# Reading a nanobody interface on a BrnT family toxin

The target is a bacterial BrnT family toxin: MSAFEYDEAKSQANLEKHGISFSDAQAIWADPDALEVQARSEDEPRFLVIGMIGQKHWSAVVTYRGTITRLISVRRSRKSEVYLYES

The starting binder is a nanobody: QVQLVESGGGLVQAGGSLRLSCTASGRTDSIKVMAWFRQAPGKEREFLATVFWSSGFTYYMDSVKGRFTISRDKGKNTVYLQMDSLKPEDTAVYYCTASETRLILQGYWGQGTQVTVSS

The site centres on a target strand running from L35 to Q38, with F47, V49 and Y64 on other strands. It also includes helical W29, loop residues such as D33, A34 and R40, and a short helix, Y83 to Y85, just before the terminal S87. The binder's CDR3 lies along the central strand, while CDR2 reaches the short helix.

Every structure and binding outcome here is a computed prediction, and none comes from an experiment. Numbering is sequential along each chain and follows no antibody scheme. Each step changes binder residues in the parent, the best design up to that point.

## The CDR3 strand and the CDR2 contacts

Binder F57 rests on target Y83, L84 and S87. Binder L105 lies against target E36, F47 and Y64, and its backbone hydrogen-bonds to E36. Does F57I+L105F make the association less stable?

Yes, it is predicted to be far less stable, and the parent stays. No reliable bound arrangement emerges, so there are no new contacts to read. A rigid ring may fit poorly in place of the leucine, but either change could be responsible.

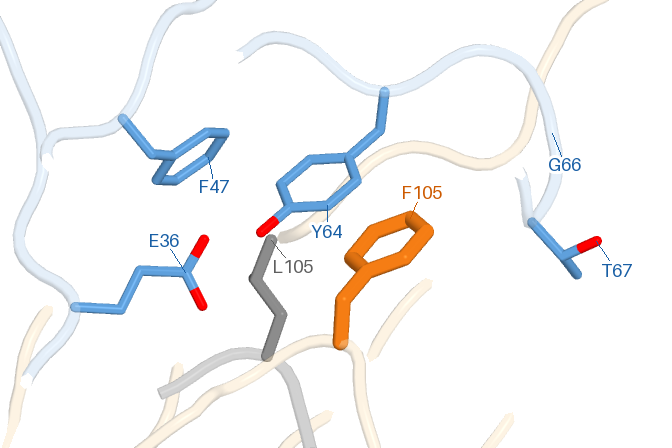
L105F near target E36, F47 and Y64, with the old side chain gray, the new one orange and target residues blue. Each close-up shows one of several predicted models, with close polar atoms joined by dashes; the description keeps to bonds found in a majority of the models.

Binder K32 forms a salt bridge with target D33 and a hydrogen bond to the P32 backbone. Binder R102 bonds to the backbones of target D33, E36 and Y85 and touches L35. Is K32M+R102V+L105Y, which also replaces the leucine beside target Y64, deleterious to binding?

Yes, severely so in the prediction, and it is discarded. The binder's placement becomes uncertain. Methionine and valine cannot supply the side-chain hydrogen bonds of lysine and arginine, a plausible cost, though the tyrosine may contribute too.

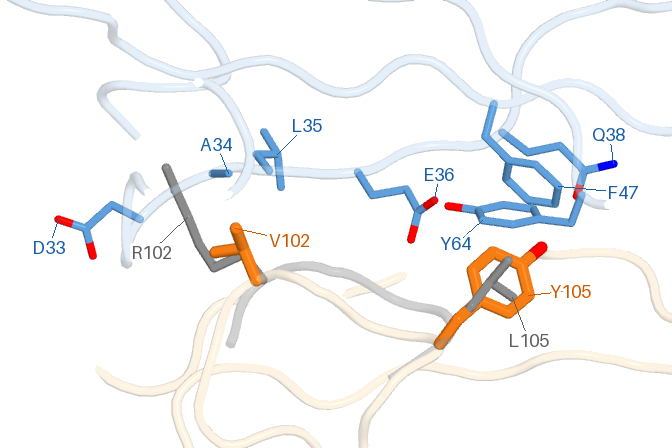
R102V and L105Y overlaid on the parent's pose, near target D33, L35, E36, F47 and Y64.

Binder F52 touches target L35 and S87, binder S55 hydrogen-bonds to the S87 backbone, and binder L103 covers target A34 and E36. Does F52L+S55T+L103E strengthen binding?

No, predicted binding gets much weaker, and the parent is kept. The model finds no dependable complex. Placing a glutamate beside target E36 could cause repulsion, although this step does not separate it from the other changes.

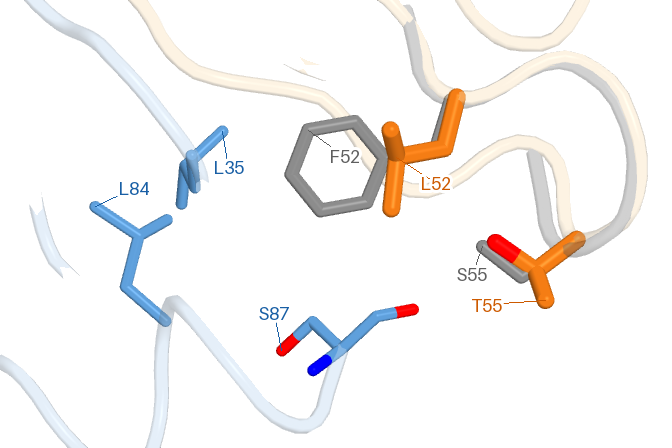
F52L and S55T overlaid on the parent's pose, near target L35, L84 and S87.

Binder I104 sits against target E36, V37 and F47, with a hydrogen bond from its backbone to E36. Is the I104T variant predicted to bind more strongly?

No, it appears to bind far more weakly and is dropped. Threonine only grazes target E36. Since it branches like isoleucine but is smaller and polar, this single change suggests that the position needs hydrophobic bulk, which may also steady the backbone bond.

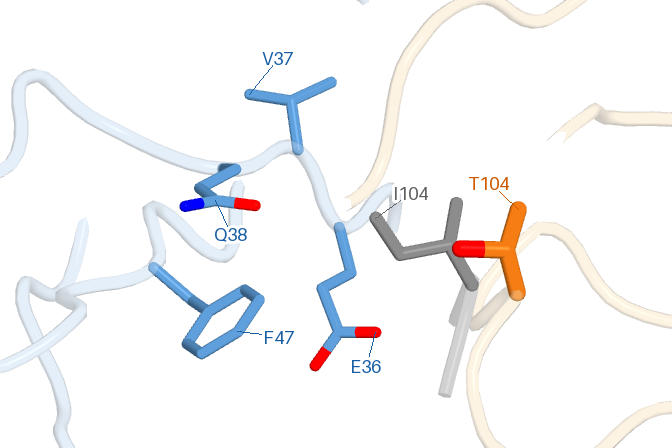
I104T beside target E36, V37, Q38 and F47.

F57M+R102Y replaces the binder's ring on target Y83, L84 and S87, along with the arginine bonded to the target backbone. Does it make the association less stable?

Yes, computed stability falls sharply, so the parent stands. No trustworthy pose results. Tyrosine probably cannot reproduce arginine's reach to both target D33 and Y85, but the methionine's share is unknown.

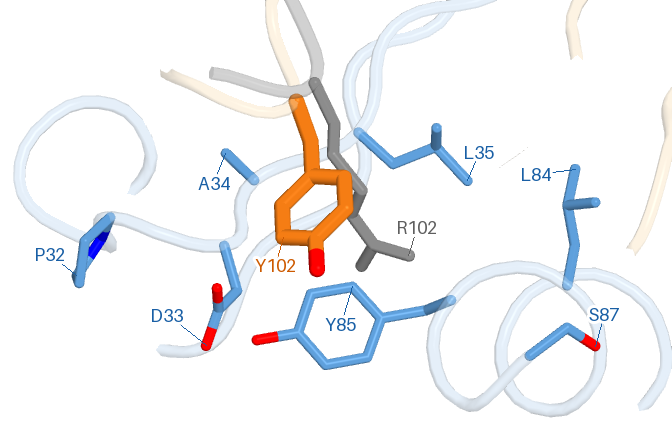
R102Y overlaid on the parent's pose, near target D33, L35 and Y85.

## The CDR3 side chains and CDR1

F52L+L103Y shrinks the binder residue on target L35 and S87 and enlarges the one on target A34 and E36. Is it deleterious to binding?

No, it is predicted to be neutral, and the parent is retained. Y103 keeps the leucine's contacts and adds target W29 and V49, while L52 touches only S87. The binder also loses K32's salt bridge and S55's hydrogen bond, so gains and losses may cancel.

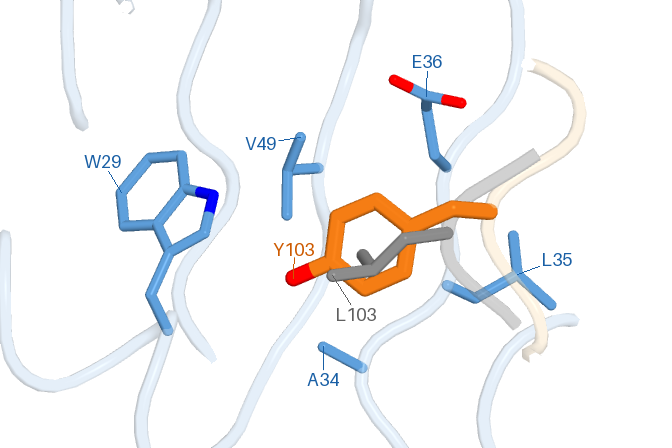
L103Y among target W29, A34, E36 and V49.

Binder T101 has no lasting target contact, whereas F57 lies on target Y83, L84 and S87, and L103 on target A34 and E36. Does F57V+T101N+L103Y strengthen binding?

Yes, predicted binding is stronger, and this variant becomes the parent. Y103 again reaches target W29 and V49, V57 keeps Y83 and S87, and N101 makes no steady contact. Binder F52 trades target S87 for L84, binder S55 rests on S87, and binder Y59 gains a hydrogen bond to the target Q38 backbone. The K32 salt bridge disappears, as does the bond from the binder's F47 backbone to target Q38. Wider hydrophobic coverage and a resettled CDR2 may explain the gain, but no change can claim it alone.

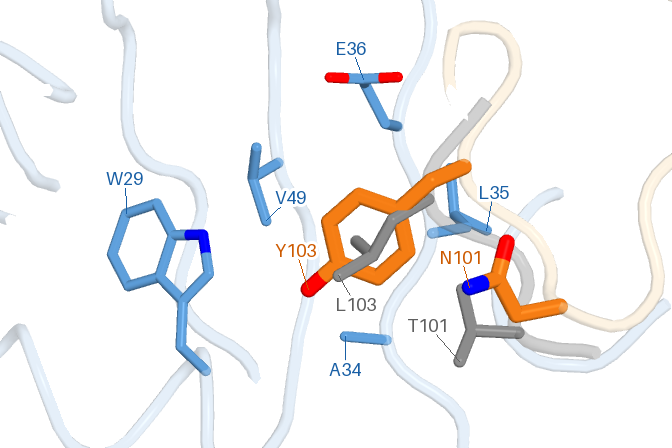
L103Y and T101N, with target W29, A34, E36 and V49.

Binder D29 and V33, both in CDR1, have no steady contact with the target. Is the D29S+V33I variant predicted to bind more strongly?

Yes, it appears to, and it takes over as the parent. Neither new residue holds a target contact. Binder I104 gains packing on target Q38 and F47, while binder S55 slips from S87. The effect is presumably indirect, perhaps through loop shape or the removal of a negative charge near an acidic surface.

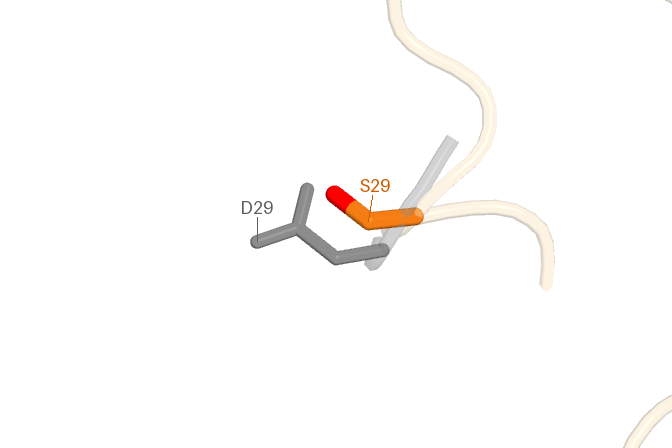
D29S, with no target residue close enough to be drawn.

Binder S55 now just brushes target S87, R102 retains its bonds to the target backbone, and Y103 spans target W29, A34, E36 and V49. Does S55H+R102W+Y103N make the association less stable?

Yes, the modelled association is much less stable, and the variant is set aside. Its bound position is unresolved. Giving up the arginine's bonding and the tyrosine's broad surface together probably deprives CDR3 of much of its grip, though the histidine may also matter.

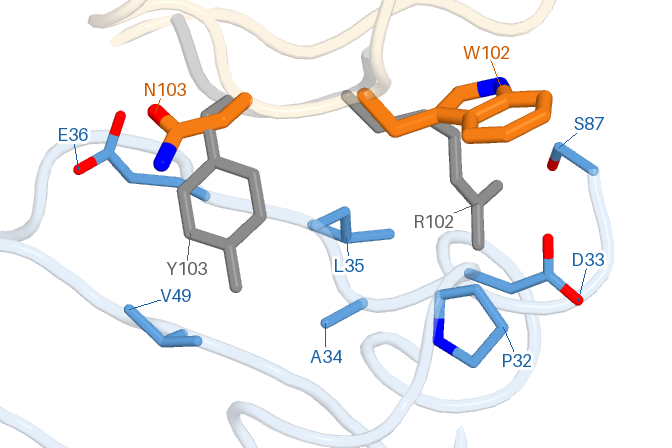
R102W and Y103N overlaid on the parent's pose, near target D33, A34, L35, E36 and V49.

## The surface around V37 and F47

Binder F52 touches target L35 and L84. Binder Y59 lies on target V37 and L84 and hydrogen-bonds to the Q38 backbone. Is F52Y+Y59W deleterious to binding?

Yes, the predicted loss is large, and the parent remains. Y52 keeps target L84 but loses L35. W59 preserves the packing without the hydrogen bond, presumably because it lacks tyrosine's hydroxyl. Either loss could count.

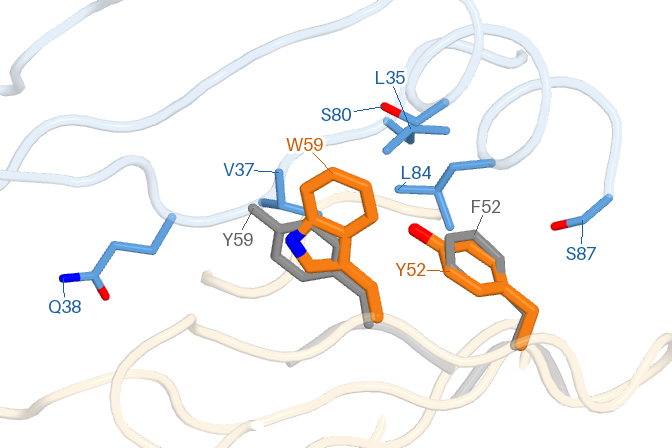
Y59W and F52Y beside target L35, V37, Q38 and L84.

Binder I104 now contacts target E36, V37, Q38 and F47, and its backbone pairs with that of E36. Binder F52 is on target L35 and L84, and binder Q106 has no steady partner. Does F52L+I104P+Q106G strengthen binding?

No, binding is computed to be far weaker, and the changes are not kept. P104 touches only target E36, neighbouring binder L105 loses both its bond to E36 and its packing there, L52 touches only S87, and G106 stays out of contact. Proline has no backbone NH to donate, so it is the likeliest cause of the disrupted pairing.

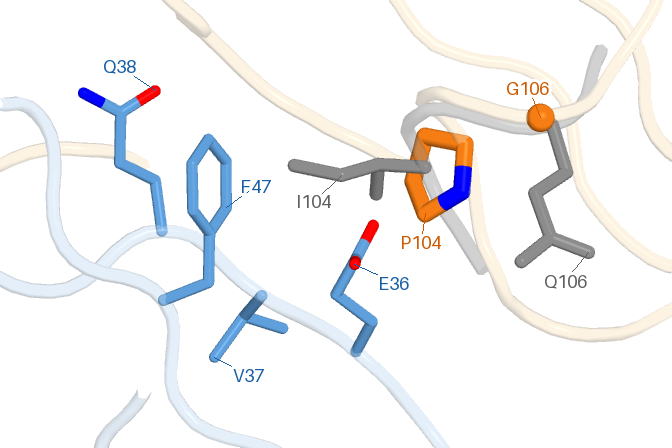
I104P and Q106G, with target E36, V37, Q38 and F47.

F52W+V57T+I104K alters the binder residues on target L35 and L84, on Y83 and S87, and on E36 to Q38 and F47, respectively. Is this variant predicted to bind more strongly?

No, it appears much weaker and is rejected. The prediction cannot place it with confidence. A charged lysine seems ill suited to target V37 and F47, in keeping with I104T, but the CDR2 changes cloud the attribution.

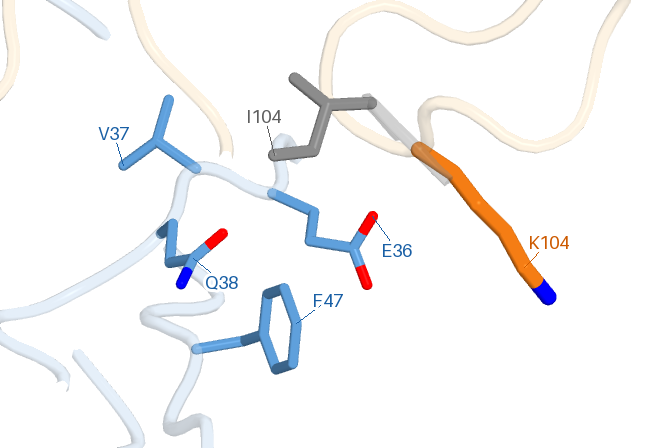
I104K overlaid on the parent's pose, near target E36, V37, Q38 and F47.

Binder T50 has only glancing contact with target V37. Binder Y103 covers target W29, A34, E36 and V49, and L105 meets target E36, F47 and Y64. Does T50R+Y103W+L105Y make the association less stable?

Yes, predicted stability drops steeply, leaving the parent in place. No convincing complex forms in the model. All three side chains grow, so crowding is a reasonable guess.

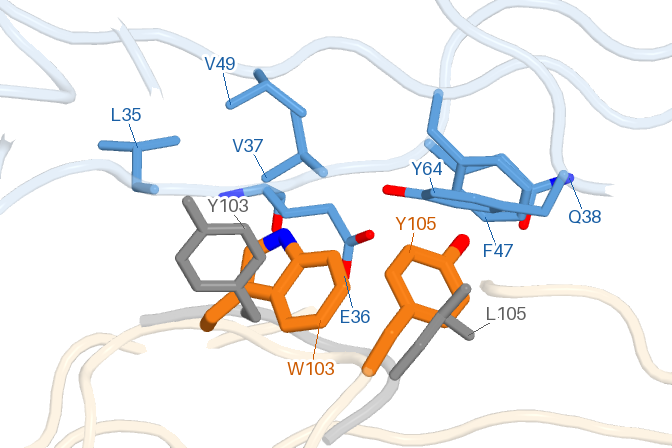
Y103W and L105Y overlaid on the parent's pose, near target E36, F47, V49 and Y64.

S55I+L105R replaces the binder serine that skims target S87 and the leucine against target E36, F47 and Y64. Is it deleterious to binding?

Yes, it is predicted to be highly deleterious and goes no further. Yet R105 keeps the leucine's contacts and adds a salt bridge with target E36, I55 rests on S87, and binder R102 gains a bond to the S87 backbone. These contacts do not explain the loss. Partly burying a charge may cost more than the salt bridge repays.

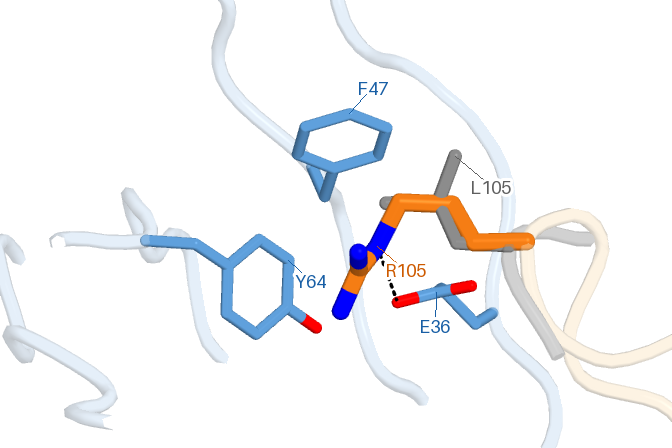
L105R beside target E36, F47 and Y64.

## The short helix and the Y64 edge

Binder F52 still lies on target L35 and L84. Does F52L by itself strengthen binding?

Yes, it strengthens predicted binding and gives a new parent. L52 exchanges target L35 for S87 while keeping L84, and binder S55 settles back onto S87. The smaller side chain may let CDR2 sit closer to the target's tail. Earlier variants containing F52L did not improve, which suggests that their other changes, or their different parent, masked the benefit.

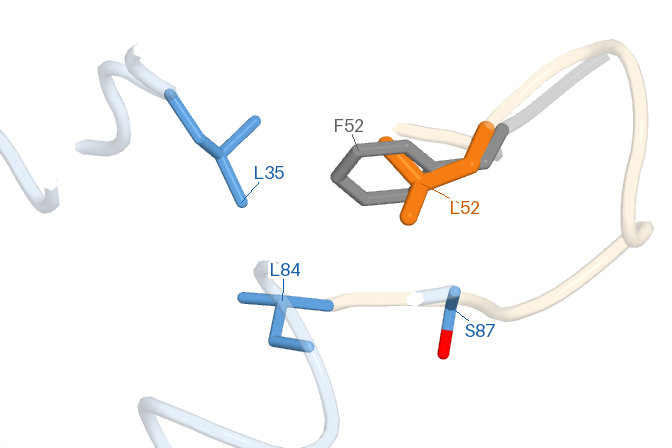
F52L near target L35, L84 and S87.

Binder S55 rests on target S87, and binder Y59 combines packing on target V37 and L84 with its bond to the Q38 backbone. Is the S55Y+Y59N variant predicted to bind more strongly?

No, it appears to bind far more weakly, so the parent holds. Its docking is left uncertain. Asparagine is probably too short to do the work of Y59, and a ring at 55 may crowd the target's tail.

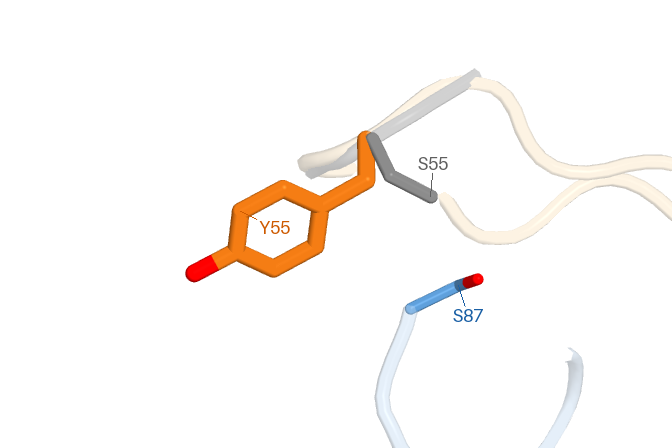
S55Y overlaid on the parent's pose, near target S87.

Binder L105 touches target E36, F47 and Y64 and bonds to E36 through its backbone. Does L105M make the association less stable?

No, predicted stability is about the same, and the parent keeps its leucine. Methionine retains the bond and the packing on target E36 and F47 but loses Y64. That last contact seems dispensable when the side chain remains flexible, nonpolar and similar in size.

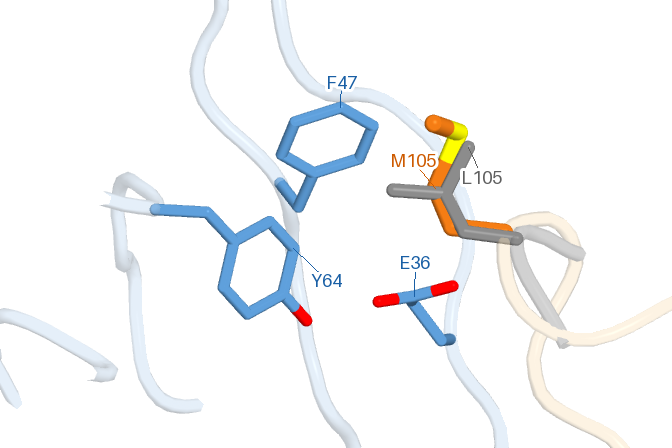
L105M beside target E36, F47 and Y64.

Binder Y59 covers target V37 and L84 while bonding to the Q38 backbone. Is Y59L deleterious to binding?

Yes, strongly so in the prediction, and the tyrosine stays. Leucine still touches target V37 and L84, but the hydrogen bond is gone. Hydrophobic contact alone appears insufficient, as the tryptophan variant also suggests, although leucine gives up ring surface as well.

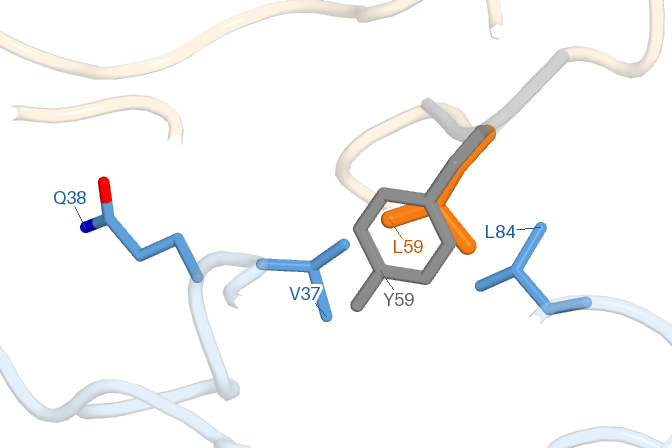
Y59L beside target V37, Q38 and L84.

## What this target wants

The best design carries D29S+V33I+F52L+F57V+T101N+L103Y. It has a confidently modelled interface and is predicted to bind far better than the starting nanobody: QVQLVESGGGLVQAGGSLRLSCTASGRTSSIKIMAWFRQAPGKEREFLATVLWSSGVTYYMDSVKGRFTISRDKGKNTVYLQMDSLKPEDTAVYYCTASENRYILQGYWGQGTQVTVSS

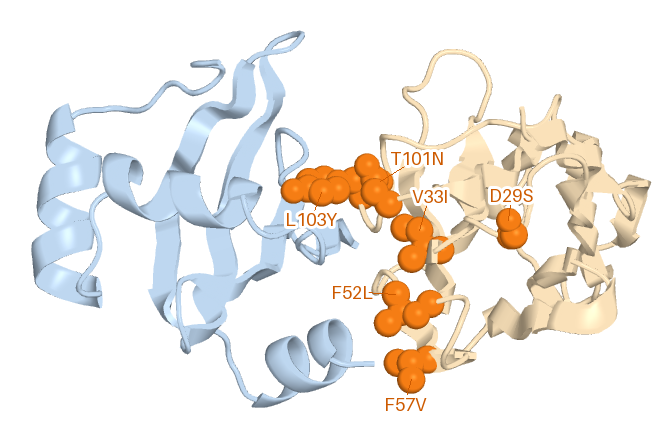
The whole final complex, with the target pale blue, the binder pale orange and the side chains that differ from the start as orange spheres.

The predictions favor a CDR3 that hydrogen-bonds through its backbone to target E36 and lays hydrophobic side chains on either side. Binder position 104 suits isoleucine against target V37 and F47, and 105 accepts leucine or methionine. Tyrosine at 103 extends coverage to target W29 and V49, and arginine at 102 bonds to the backbones of target D33 and Y85, although neither position is tested alone.

In CDR2, the predictions favor tyrosine at 59, which both packs and bonds to the target Q38 backbone, and leucine at 52. Compact valine at 57 and serine at 55 accompany them against the target's short helix and tail. In the final model, framework residues F47 and M61 of the binder also touch target Q38, and binder D62 forms a salt bridge with target R40.

The predictions disfavor polar residues or proline at 104 and the loss of tyrosine at 59. With less certainty, since these come only in combinations, they also disfavor rings or charge at 105, larger residues at 55 and replacement of R102. Extra salt bridges are no guarantee of better predicted binding here, and residues outside the contact surface can still shift it.